The target is a type 11 methyltransferase from Flavobacteriaceae, and the sequence used here may be a single domain of it. The binder is a 121-residue nanobody.

Target sequence: MHRPNPIEIFKTNVEDESTAVRTVNALHENFKNVCANFDLEDCDRILRVESLDGNFLLHEIQQFLNNLNLEVQLIMD

Starting nanobody: QVQLQESGGGLVQPGGSLRLSCAASGRTLSGYWVSWFRQAPGKEREFVAVAFWGVGNTFYADSVQGRFTVSRDDAKNTVYLQMNSLKPEDTAVYYCAITTPLRRLWEPRYWGQGTQVTVSS

The site spans a helical face of the target (E17, A20, V21, V24, N25, H28, E29), strand residues (V34 to F38, R48, E50, S51) and nearby loops (N5, K32, N33, L40, L52, D53). The starting nanobody meets it with W33 in CDR1, F52, V55, N57 and F59 in CDR2, and P101, L102, R104, L105 and W106 in CDR3. Numbering is sequential along each chain and follows no antibody scheme.

All structures and effects on binding are computational predictions of the interface, and none is measured. Each step applies one or more swaps to the incumbent, the best design so far, and is compared with it.

## Step 1

W33Q+F59Y+R104L is predicted to render the binder less potent. In the incumbent, W33 rests against target V24, H28 and C35, F59 touches target L52, and R104 lies along target N37 and R48 while forming a salt bridge with E50. The variant cannot be placed reliably, so its contacts are unknown. Losing a large ring or a charge pair could explain the result, but the swaps cannot be judged separately.

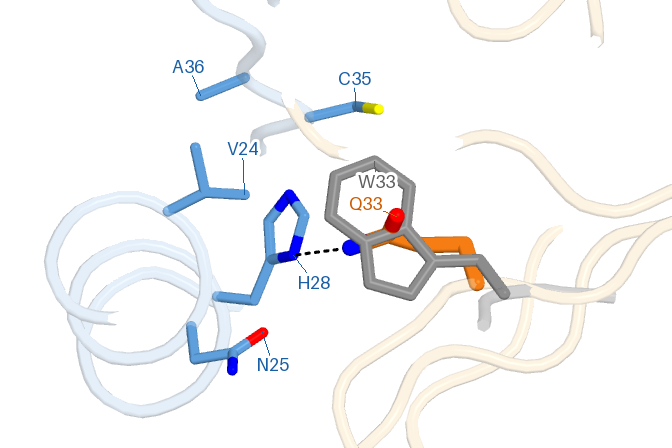
W33Q, with the old side chain in gray, the new one in orange, and target V24, N25, H28, C35 and A36 in blue. These views use one predicted model apiece and draw its polar contacts as dashes; the description keeps to bonds found in a majority of the models.

## Step 2

The V55T+L102F+R104Q variant is modelled to engage the target more strongly and becomes the incumbent. Binder L102 reaches only target E17 and L40, whereas F102 adds A20, V21 and F38, suggesting that the ring better fills a hydrophobic space between helix and strand. Binder position 55 trades target E29 for N25. Q104 keeps target R48 but gives up N37 and the salt bridge with E50. The broader packing of F102 is a plausible source of the gain, though it is not isolated.

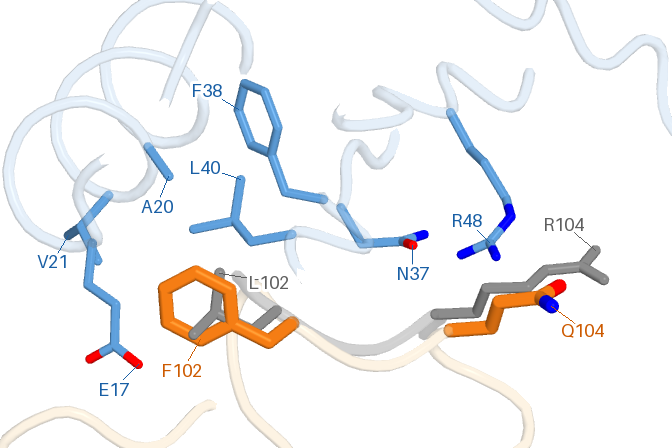
L102F and R104Q beside target E17, A20, V21, F38, L40 and R48.

## Step 3

For the F52L variant, we expect binding to be far weaker than the incumbent's. Binder F52 sits against H28 on the target helix, and with leucine there the complex has no dependable arrangement. A flat aromatic face probably suits the histidine ring better than a branched aliphatic side chain does.

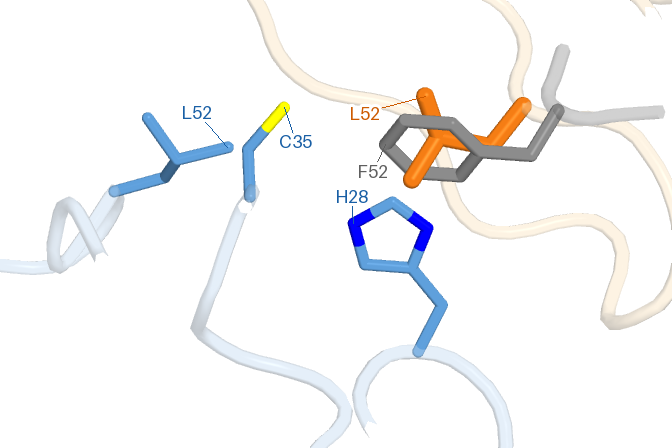
Binder swap F52L near target H28, C35 and L52.

## Step 4

The predicted effect of F52W+F59Y+P101R is to weaken binding greatly. In the incumbent, F52 contacts target H28, and F59 contacts target L52 and D53. P101 lies on target V24, and its backbone hydrogen-bonds to that of target F38. The variant's placement is uncertain. Arginine may disturb that backbone pairing, or the enlarged CDR2 side chains may fit poorly.

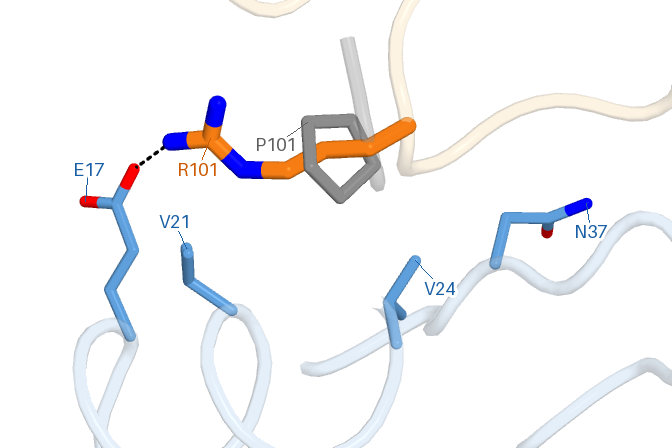
P101R with target E17, V21, V24 and N37.

## Step 5

L105T renders the binder far less potent in the prediction. This CDR3 leucine only grazes target C35 and L52, yet the threonine variant finds no convincing position on the target. Such light contacts do not explain so large a loss. Leucine may help shape the loop, a role that a shorter, polar residue could fill badly.

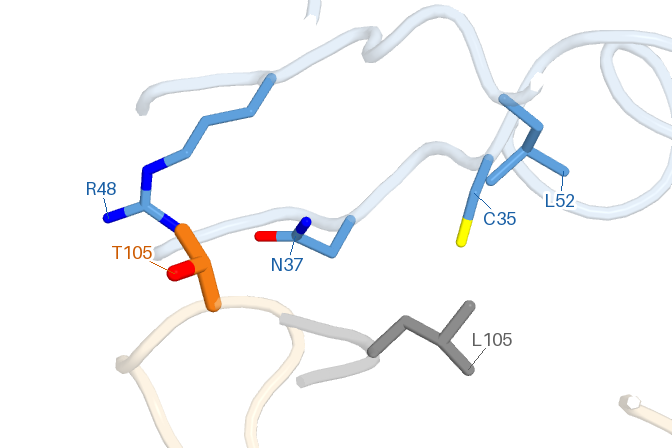
The L105T variant laid onto the earlier design's pose, near target C35, N37, R48 and L52.

## Step 6

The F59L+R103K+W106S variant is computed to engage the target much less strongly than the incumbent does. Before the swaps, F59 covers target L52 and D53, W106 covers target E50 and L52, and R103 brushes target N37. No trustworthy complex emerges afterward. Removing both rings around target L52 may leave that hydrophobic side chain poorly covered.

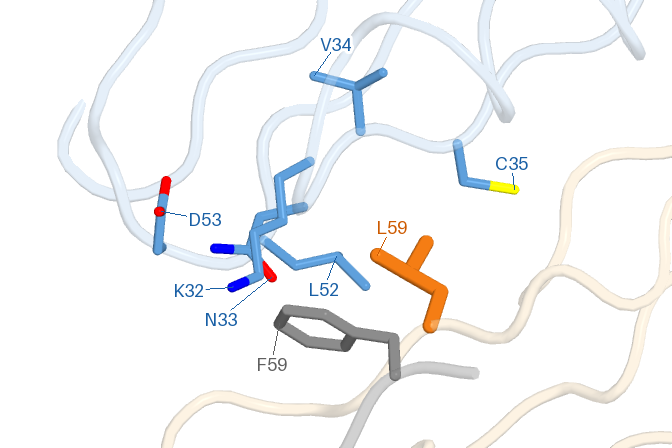
F59L beside target K32, N33, V34, C35, L52 and D53.

## Step 7

For F52Y+Q104L+W106S, we expect binding about on par with the incumbent's, and the swaps are not carried forward. Y52 still meets target H28 and L104 still meets target R48, while S106 loses the tryptophan's hold on target E50 and L52.

The nanobody also shifts. Its W33 leaves target V24 but gains L52 and a hydrogen bond to H28, and its F59 reaches target N33. Meanwhile T55 loses target N25, and N57 loses its hydrogen bond to target K32. These gains and losses may roughly cancel.

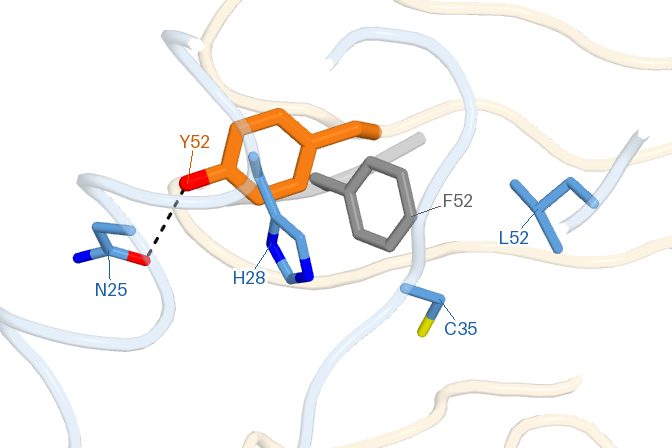
Binder swap F52Y with target N25, H28, C35 and L52.

## Step 8

What F52L+F102Y+L105G does to predicted binding is weaken it sharply. The incumbent uses F52 against target H28, F102 in the patch around target A20, V21 and F38, and L105 lightly against target C35 and L52. The new contacts cannot be assigned with confidence. F52L is already unfavorable alone, and a hydroxyl in the hydrophobic patch or a flexible glycine in CDR3 may add to the cost.

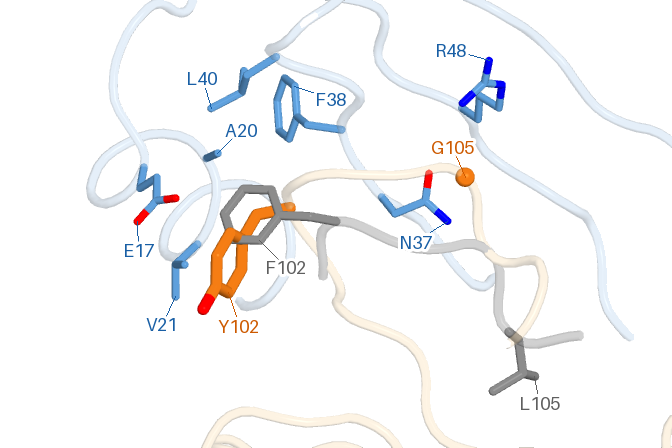
F102Y and L105G near target A20, V21, N37, F38, L40 and R48.

## Step 9

R103T+W106L+E107R is predicted to render the binder far more potent, and all three swaps enter the incumbent. Binder E107 has no stable partner on the target, whereas R107 forms a salt bridge with target E50. L106 keeps the tryptophan's contacts with target E50 and L52, and T103, like the arginine before it, only skims target N37. Elsewhere, F59 gains target N33 and W33 loses target C35.

Replacing a negative charge with a positive one near target E50 is the most evident explanation, although the other two swaps may contribute.

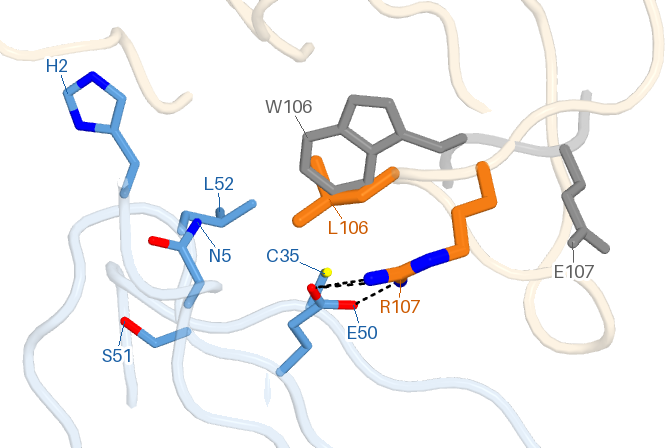
W106L and E107R beside target N5, C35, E50, S51 and L52.

## Step 10

The F52L+N57I+R107E variant is modelled to engage the target far less strongly than the incumbent does. Binder F52 contacts target H28, N57 hydrogen-bonds to the H28 backbone and touches target K32, and R107 pairs with target E50. The variant has no well-defined pose. Each swap is a plausible cause: leucine lacks the ring, an isoleucine side chain cannot hydrogen-bond, and glutamate would repel E50.

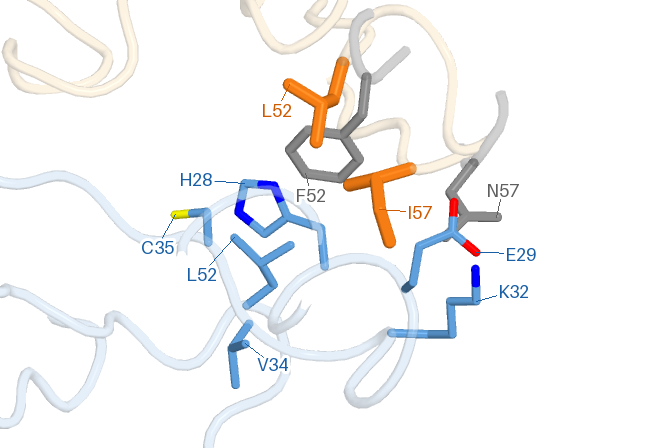
N57I and F52L near target H28, E29, K32, V34 and C35.

## Step 11

For F102L+T103G+Q104R, we expect much weaker binding than the incumbent's. Two swaps restore starting residues, replacing F102 between the target's helix and strand and Q104 beside target R48. The third removes a side chain that scarcely meets target N37. With no reliable geometry for the variant, reduced packing, a looser loop and a positive charge next to R48 all remain possible causes.

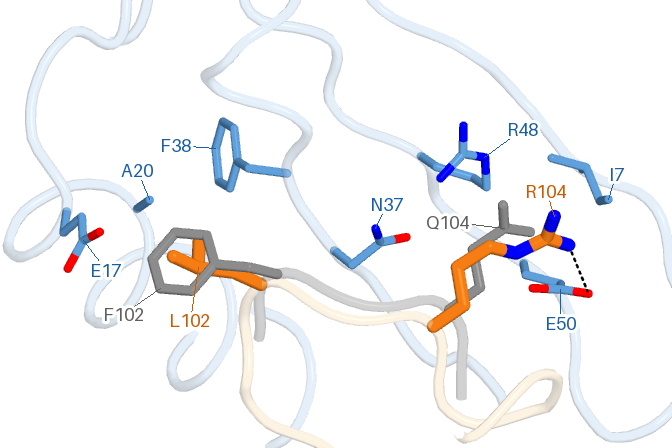
F102L and Q104R with target E17, A20, N37, F38, R48 and E50.

## Step 12

The computed effect of L106I is to weaken binding severely. Binder L106 fits against target E50 and L52, but the isoleucine variant cannot be positioned with any certainty. The two side chains are alike in size and hydrophobicity, so shape is the likely issue. Branching next to the backbone may spoil the fit or the CDR3 conformation.

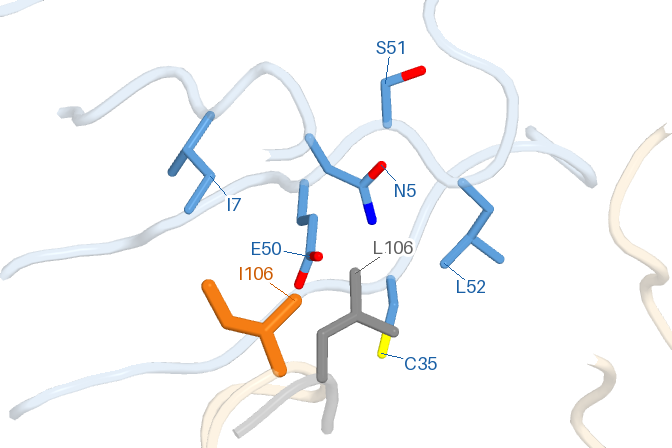
L106I beside target N5, I7, C35, E50, S51 and L52.

## Step 13

F52Y+F59M+L106Y is predicted to render the binder far less potent. Y52 stays on target H28, but M59 retains only target L52, losing N33 and D53. Y106 makes just glancing contact with target N5 and E50, in place of leucine's packing against E50 and L52.

The nanobody moves, and its W33 trades target V24 for C35. Both the N57 hydrogen bond to target H28 and the R107 salt bridge with target E50 disappear, suggesting that altered packing can cost polar contacts at unchanged positions.

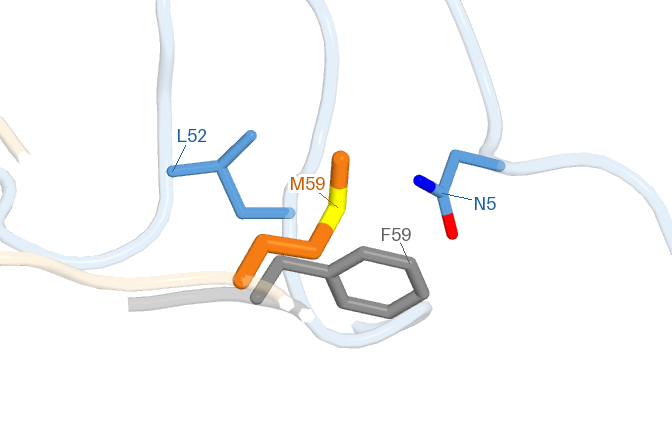
F59M near target N5 and L52, with the old binder laid onto the new pose.

## Step 14

The F52L variant of the present incumbent is modelled to engage the target much less strongly. The new leucine makes no lasting target contact, so the ring's packing against H28 goes unreplaced. Binder N57 also loses target K32, and F59 loses target N33 and D53. This agrees with step 3 and suggests that the ring helps seat neighboring CDR2 residues.

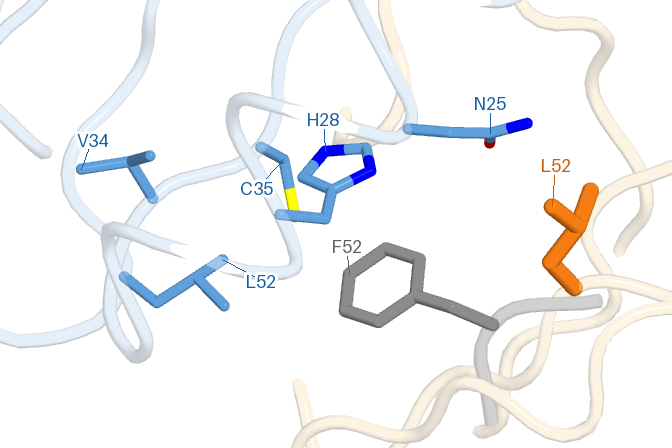
Binder swap F52L with target N25, H28, V34, C35 and L52.

## Step 15

For W33H, we expect binding to be far stronger, and this variant becomes the incumbent. In CDR1, W33 touches target V24 and H28, while H33 touches only H28. The contacts therefore do not explain the gain. A smaller, more polar ring may sit more comfortably beside the target histidine. Glutamine at this position in step 1 comes with other swaps, so it offers no clean comparison.

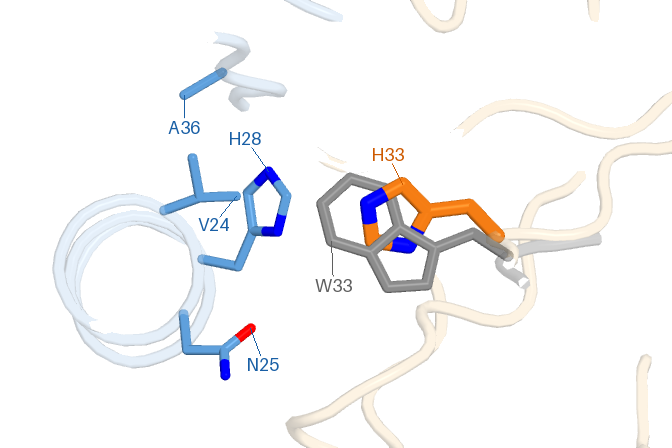
W33H beside target V24, N25, H28 and A36.

## Step 16

What F52Y+G54P+F102L does to predicted binding is weaken it, so the incumbent stands. Y52 keeps target H28 and adds a hydrogen bond to the backbone of target V34, and P54 presses on target N25, which glycine hardly reaches. Against this, L102 loses target A20, V21 and F38, T55 loses target N25, and N57 loses its hydrogen bond to target H28. The losses appear to outweigh the additions.

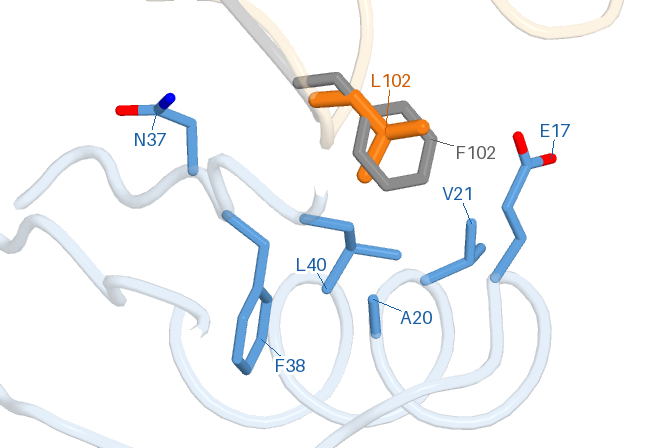
F102L with target E17, A20, V21, N37, F38 and L40.

## The resulting design

The best design is that of step 15, which carries W33H+V55T+L102F+R103T+R104Q+W106L+E107R. It has a confidently modelled interface and is predicted to bind far more strongly than the starting nanobody.

Final sequence: QVQLQESGGGLVQPGGSLRLSCAASGRTLSGYHVSWFRQAPGKEREFVAVAFWGTGNTFYADSVQGRFTVSRDDAKNTVYLQMNSLKPEDTAVYYCAITTPFTQLLRPRYWGQGTQVTVSS

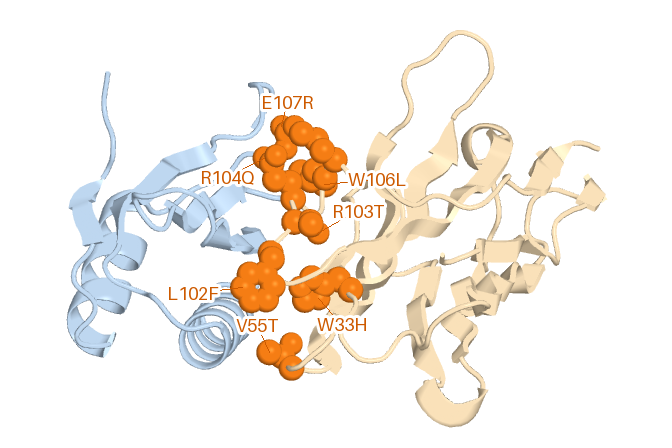
The whole final complex, with the target in pale blue, the binder in pale orange and the side chains that differ from the start as orange spheres.

Along the target helix, the predictions favor histidine at binder position 33 and phenylalanine at 52, both against target H28, with N57 hydrogen-bonding to that residue's backbone. Binder W53 covers target V21, and T55 meets target N25, H28 and E29. Between helix and strand, the favored designs keep P101, whose backbone pairs with target F38, and a broad hydrophobic ring at 102. Around target E50 and L52, they carry phenylalanine at 59, leucines at 105 and 106, and a positive charge at 107, with a neutral Q104 beside target R48.

Single swaps argue most clearly against leucine at binder position 52, threonine at 105 and isoleucine at 106. Combined swaps argue more tentatively against shrinking F102, replacing N57, F59 or P101, and returning a negative charge to 107.